The starting design was an 86-residue minibinder against a thiol-disulfide oxidoreductase from Actinomycetota.

Target sequence: MRPLMIFDGDCGFCTASVNVIRRWIRPDCDIEPWQYTDLPQFNLTPEECTQAVQFVDANRRVSSGSRAVMAMLRTAPLPWPVVGAIGDLPGIAWVANRTYKWIALNREKLPGSTPACSVPAA

Starting binder sequence: SPMAQIMRFAFTFGQPLNALKAAAEAAKGAGGEIRRELRERHKRLVRAFQEEYVRLWKSMSEEDQETLSRISRMFIREFRELDREL

Structure prediction before any mutation:
């Protein structure tokens, strides 16, 4: 199967991030909101996808959060696979995971978000 | 029975989906506040649908899971199309 990145379509910051990814990174994967994805075939729930971005590789292995971002980068044109590979190094992975969790917990405060991030103003 | 649960699932979400589709069609060209309310109803319905789909999936055998998945993909397609209209 093609690799798939699953994000929260009702989150303004998440949607804006996906638009940046599509335009500037151009990963070789499909990108879909969890709202319109057949989640059970990947053993995923709406809650898990709301808490963190998910990445399903060609072998149906699921990565979450910062690891999902790094996995997505590895499907993109150079130089992005190098960034993804570096991001999986143990010390760097820990920092990336902590940064991702901080961003995820504070995403409603970030640029591109609205007060209705949990309820997008679309 | 598993089939009864799948049918109940389909009717539970089918009626609200059809009502929302009718409301969206009636609201073409309507003001932004009406369309915002419809988008909110759509978001709530999609979340409720996905949560119940996952719950039923976990309770079913592989054979019944395939039937549930087929029906659920029909709903997901309809929700996606309705999102594009709203």
């Amino acid at each position: 199967m093609r690799p798939l990145m699953i994000f929260d379509g009702d989150c303004g910051f998440c949607t804006a991030s996906v638009n940046v990814i599509r335009r500037w990174i151009r990963p070789d994967c499909d990108i879909e909101p969890w709202q319109y994805t057949d989640l059970p075939q990947f053993n995923l729930t709406p809650e898990e996808c709301t808490q963190a971005v998910q990445f399903v590789d060609a072998n149906r292995r699921v990565s979450s959060g910062s690891r999902a971002v790094m996995a997505m980068l590895r499907t993109a044109p150079l130089p992005w696979p190098v960034v993804g590979a570096i991001g999986d190094l143990p010390g760097i992975a820990w920092v990336a995971n902590r940064t991702y969790k901080w961003i995820a917990l504070n995403r409603e405060k970030l640029p591109g978000s609205t007060p209705a991030c949990s309820v997008p103003a679309a | 029975s598993p089939m009864a649960q799948i049918m109940r699932f389909a009717f539970t979400f089918g009626q609200p989906l059809n009502a929302l589709k009718a409301a969206a069609e009636a609201a073409k060209g309507a003001g932004g506040e009406i369309r915002r309310e419809l988008r909110e109803r759509h978001k709530r319905l999609v979340r409720a649908f996905q949560e119940e789909y996952v719950r039923l999936w976990k309770s079913m055998s592989e054979e019944d899971q395939e039937t549930l998945s087929r029906i659920s993909r029909m709903f997901i397609r309809e929700f996606r199309e309705l999102d594009r209209e709203l």

The binder laid its second and third helices against a target loop running from W34 to D38 and the residues just beyond it. Helix 2 reached from the target's D10, along the loop, to its P40 and P46. Helix 3 met the target's D38 and lined up I76, F79, R80 and D83 around its Y36. Every structure and binding effect described here is a computed estimate, not a measurement.

## Trial 1: R80D

For the R80D variant, binding was expected to be far weaker than the starting design's. On helix 3, R80 had rested against the target's Y36 and hydrogen-bonded to its backbone. With aspartate there, no reliable pose emerged. A short, negative side chain probably could neither cover the ring nor donate that bond.

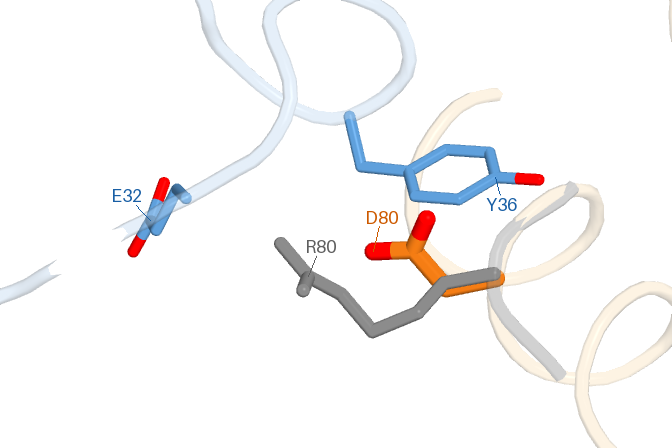
R80D near target E32 and Y36, with the variant laid onto the earlier pose, the old side chain gray, the new one orange and target residues blue. Each close-up shows one of several predicted models, with close polar atoms joined by dashes; a bond that most other predictions lack is treated as absent in the text.

## Trial 2: D83M

The D83M variant's predicted grip was tighter than before. Both side chains touched the target's Y36 from helix 3, so the gain probably lay in the kind of contact: flexible, nonpolar methionine suits an aromatic ring better than a carboxylate does. This variant became the running best.

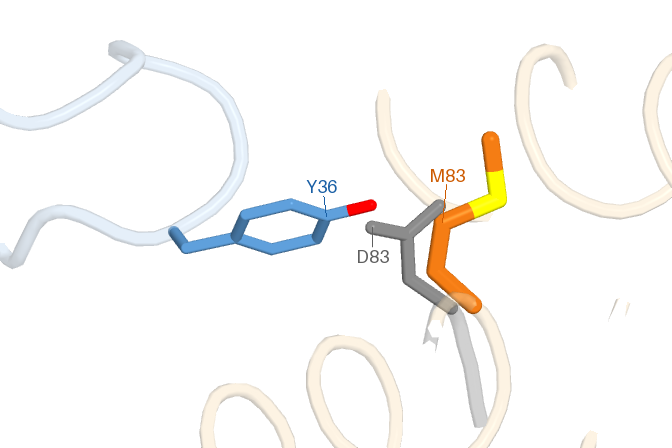
D83M beside target Y36.

## Trial 3: Y53L

With Y53L, the binder was modelled to hold the target far more loosely. Y53, on helix 2, had hydrogen-bonded to the target's D38 and lain against both D38 and P40. Leucine kept only the proline contact, and the binder's M83 also left Y36. Losing both ring and hydroxyl at D38 was the likely cost.

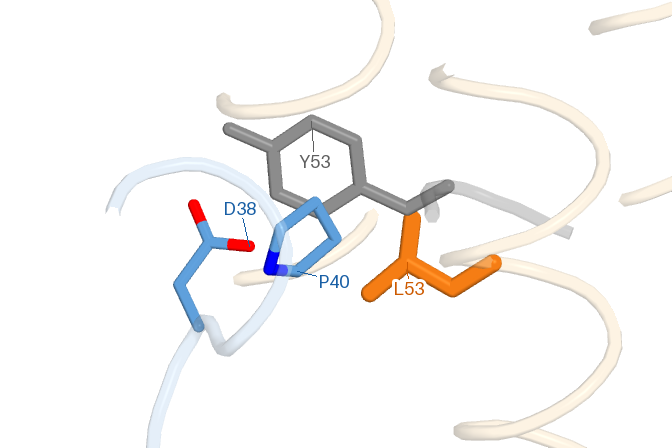
Y53L with target D38 and P40.

## Trial 4: F79L

Swapping in F79L left predicted binding about equal to the running best's. F79 had sat against the target's Y36, whereas leucine only grazed it, and the binder's M83 lost its contact there too. This part of helix 3 apparently tolerated a looser fit.

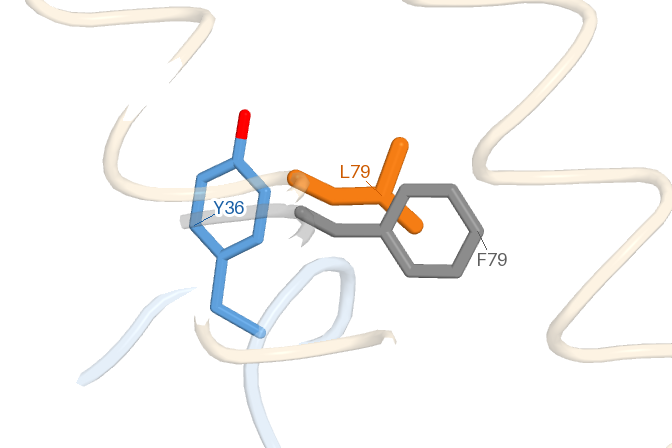
F79L beside target Y36.

## Trial 5: M83Q

For M83Q, expected binding was weaker than the running best's. Glutamine still reached the target's Y36 and is about as long as methionine, but it ends in a polar amide. Together with the original aspartate, this suggested that nonpolar character mattered here more than reach, and M83 stayed.

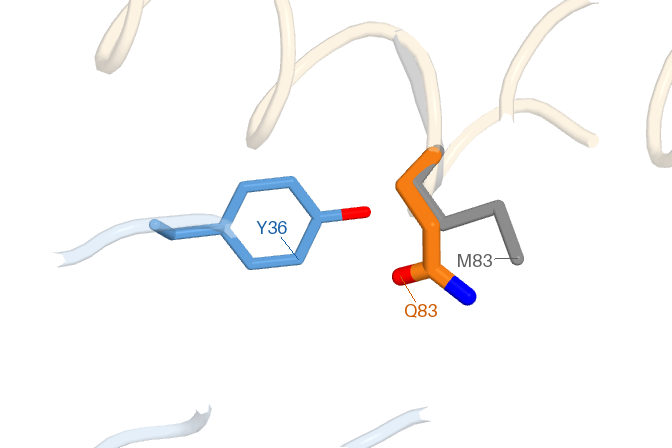
M83Q beside target Y36, with the old binder laid onto the new pose.

## Trial 6: Q50M

The Q50M variant's computed hold on the target was far looser than before. From helix 2, Q50 had hydrogen-bonded to the backbone of the target's W34, Q35 and T37 while leaning on W34. The methionine variant could not be placed with confidence, presumably because a thioether cannot replace an amide that both donates and accepts hydrogen bonds.

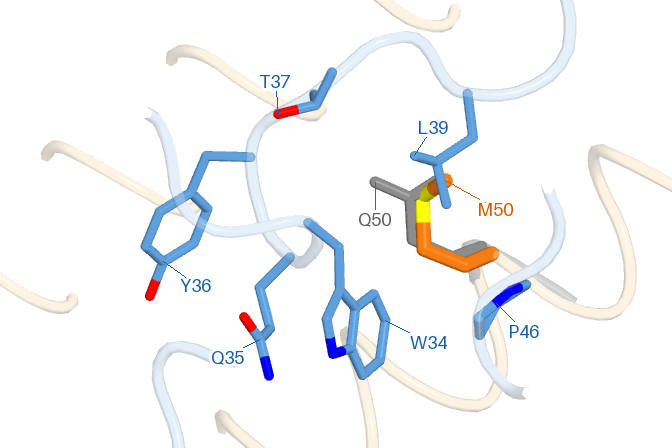
Q50M with target W34, Q35, Y36, T37, L39 and P46, the variant laid onto the earlier pose.

## Trial 7: K43Y

With K43Y, the binder was predicted to bind more tightly. K43, on helix 2, had touched only the target's D10. Tyrosine spread across G9, D10 and Q35 and hydrogen-bonded to the G9 backbone. The binder's H42 also gained a hydrogen bond to target Y36, and its Q50 reached L39. The broad ring and its hydroxyl seemed to seat this end of the helix better, and Y43 joined M83 in the running best.

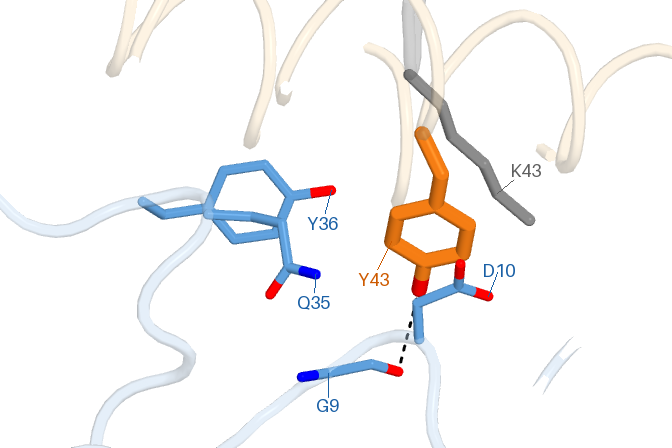
K43Y with target G9, D10, Q35 and Y36.

## Trial 8: Y53F

Swapping in Y53F made for a weaker binder in the prediction. Phenylalanine preserved the contacts with the target's D38 and P40 but lacked the hydroxyl that had bonded to D38, and the binder's S69 lost its bond to D38 as well. The setback was smaller than leucine's, suggesting that ring and hydroxyl each contributed.

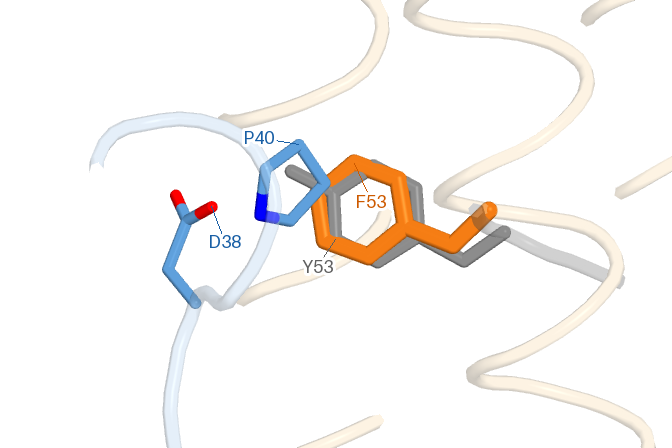
Y53F with target D38 and P40.

## Trial 9: Q50T

For Q50T, binding was expected to fall far below the running best's. Threonine kept the contacts with the target's W34 and L39 and added P46, but all three backbone hydrogen bonds disappeared. Although polar, it was probably too short to reach the groups that glutamine had paired with.

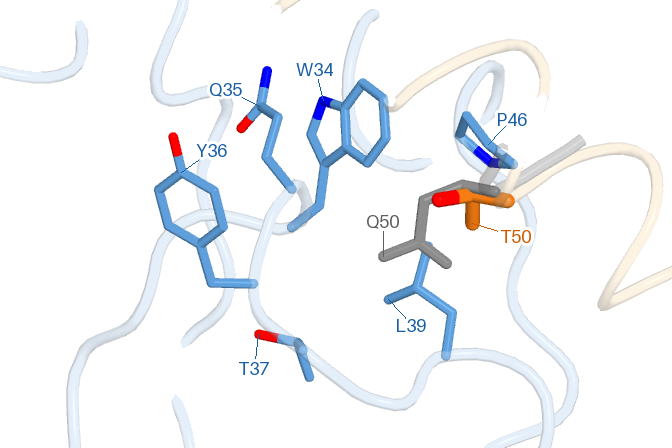
Q50T with target W34, Q35, Y36, T37, L39 and P46.

## Trial 10: I76Q

The I76Q variant's modelled grip was much looser than before. Like isoleucine, glutamine touched the target's Y36 from helix 3, and it added a hydrogen bond to the T37 backbone. However, the binder's H42 lost its bond to Y36, M83 left that ring, and Q50 left L39. A polar group in this nonpolar spot may have unsettled the surrounding fit.

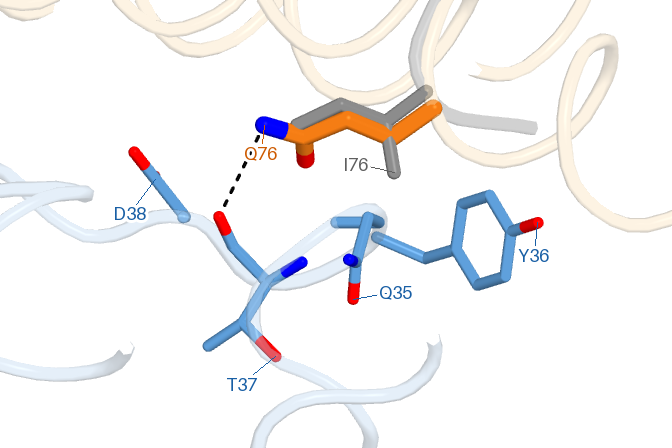
I76Q with target Q35, Y36, T37 and D38.

## Trial 11: R73N

With R73N, the binder was predicted to bind about as well as the running best. On helix 3, arginine's salt bridge to the target's D38 gave way to a hydrogen bond and close contact from asparagine. A neutral donor apparently served as well as a positive charge, but with no gain, R73 stayed.

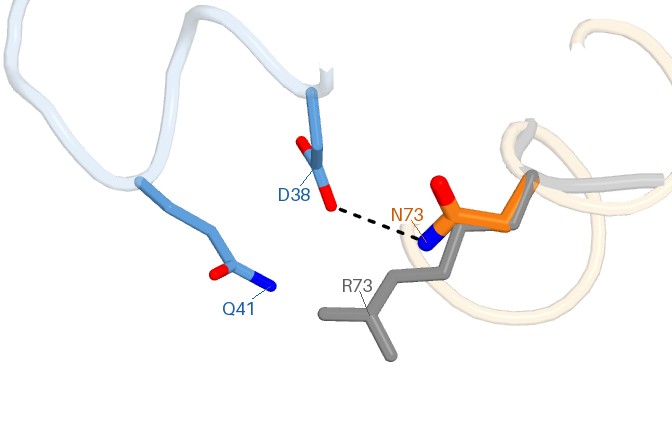
R73N with target D38 and Q41.

## Trial 12: I76L

Swapping in I76L gave an equally good binder by prediction. Leucine took over isoleucine's contact with the target's Y36, and the binder's R80 picked up a salt bridge to target E32 without evident benefit. Set against glutamine, this suggested that hydrophobicity mattered more than branching. I76 was retained.

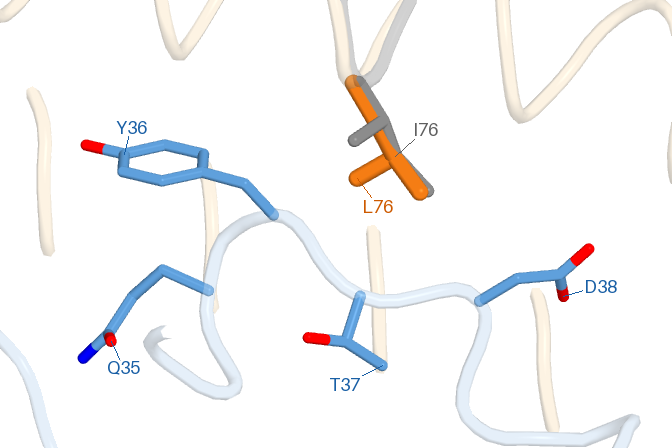
I76L with target Q35, Y36, T37 and D38.

## Trial 13: E51N

For E51N, expected binding was on par with the running best's. Either side chain touched the target's P46 from helix 2, while the variant lost a salt bridge between binder R47 and target E47. Neither that bridge nor the charge at position 51 appeared essential, and the substitution was not kept.

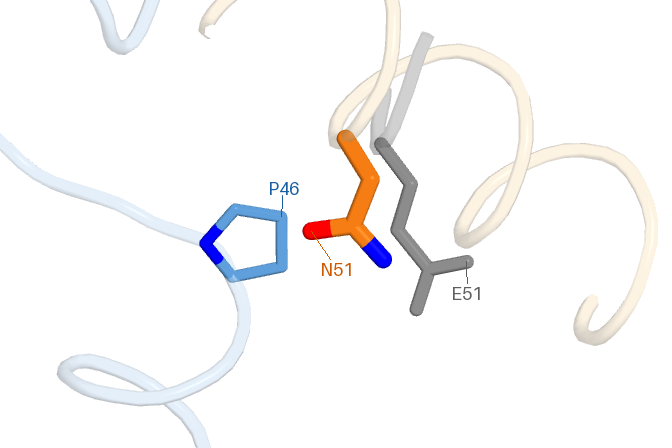
E51N beside target P46.

## Trial 14: Q50Y

The Q50Y variant's predicted hold was far looser than before. Tyrosine kept the backbone hydrogen bonds to the target's Q35 and T37, lost the one to W34, and lay against W34, Q35, L39 and P46. On helix 3, I76 reached target D38 and R80 paired with E32, but on helix 2, E51 and V54 came away from the target's P46 and P40. The bulky ring may have pushed that helix out of place.

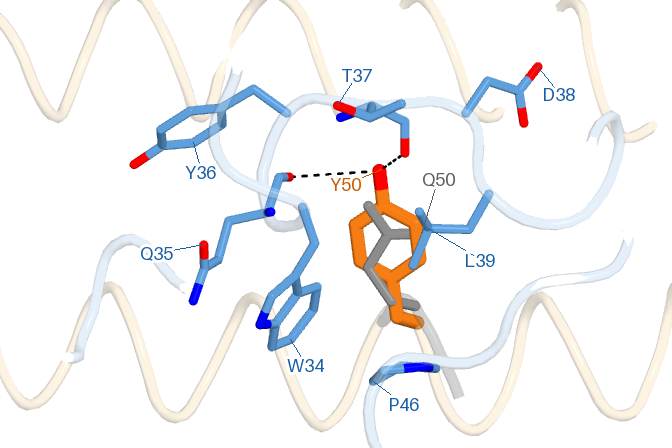
Q50Y with target W34, Q35, Y36, T37, D38, L39 and P46.

## Trial 15: F79W

With F79W, computed binding was much like the running best's. Tryptophan met the target's Y36 just as phenylalanine had. Since the smaller leucine had also changed little, size seemed unimportant among these hydrophobic residues, and F79 remained.

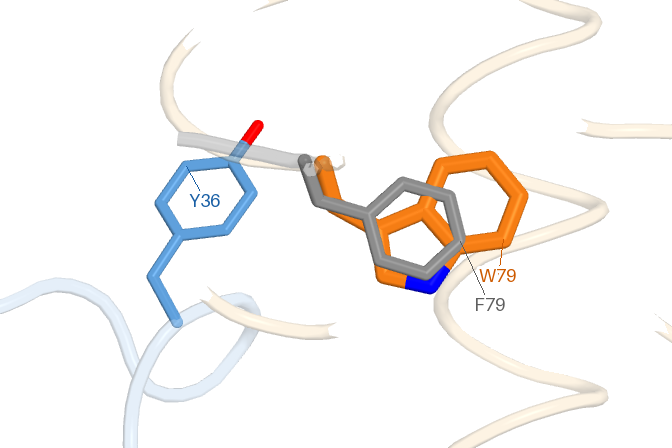
F79W beside target Y36.

## Trial 16: Y43R

Swapping in Y43R left a weaker predicted binder. Arginine touched only the target's D10, as the original lysine had, giving up G9 and Q35. The binder's H42 bond to Y36 and Q50 contact with L39 also vanished. Despite the nearby aspartate, neither positive residue formed a salt bridge there, and the site seemed to prefer tyrosine's flat ring and hydroxyl.

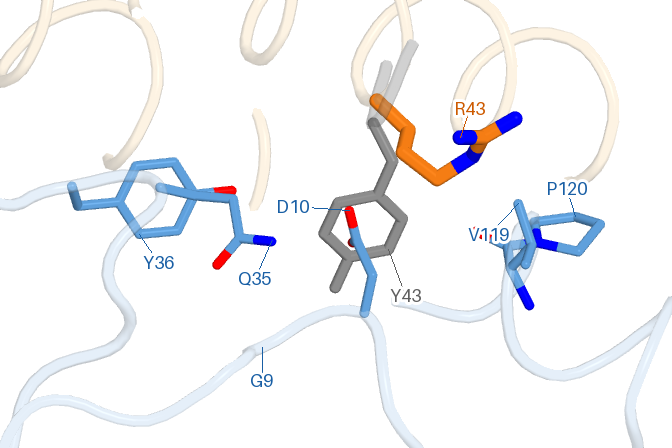
Y43R with target G9, D10, Q35, Y36, V119 and P120.

## The resulting design

The best design overall carried K43Y+D83M. It had a confidently modelled interface and was predicted to bind far better than the starting design.

Final binder sequence: SPMAQIMRFAFTFGQPLNALKAAAEAAKGAGGEIRRELRERHYRLVRAFQEEYVRLWKSMSEEDQETLSRISRMFIREFRELMREL

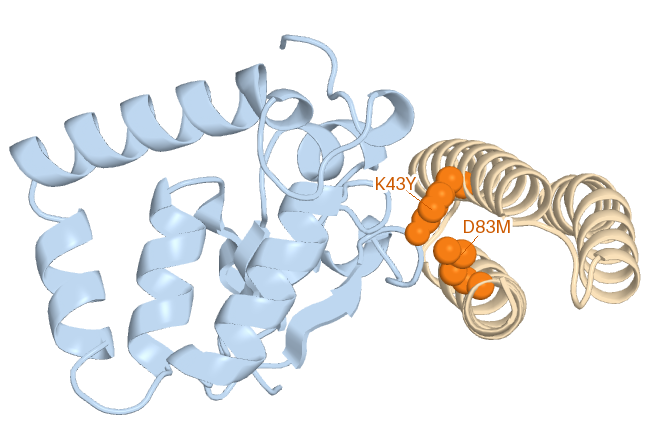
The whole final complex, with the target pale blue, the binder pale orange and the side chains of K43Y+D83M as orange spheres.

## What the target wants

The predictions favored a binder that satisfied the backbone of the target's W34 to T37 stretch and surrounded its Y36. Glutamine at binder position 50 suited that backbone, whereas nonpolar, shorter and bulkier replacements all fared far worse. Around Y36, the favored residues were isoleucine or leucine at 76, arginine at 80 and methionine at 83, while 79 accepted leucine, phenylalanine or tryptophan.

On either side of that core, the predictions favored tyrosines: at binder position 53 to span the target's D38 and P40, and at 43 to cover its G9, D10 and Q35. Positions 51 and 73 each tolerated asparagine in place of a charged residue.

They argued against polar side chains at 76 and 83, aspartate at 80, a positive residue at 43, and removing the hydroxyl or ring at 53. Added contacts alone were a poor guide, since they did not rescue a variant whose existing fit had been disturbed.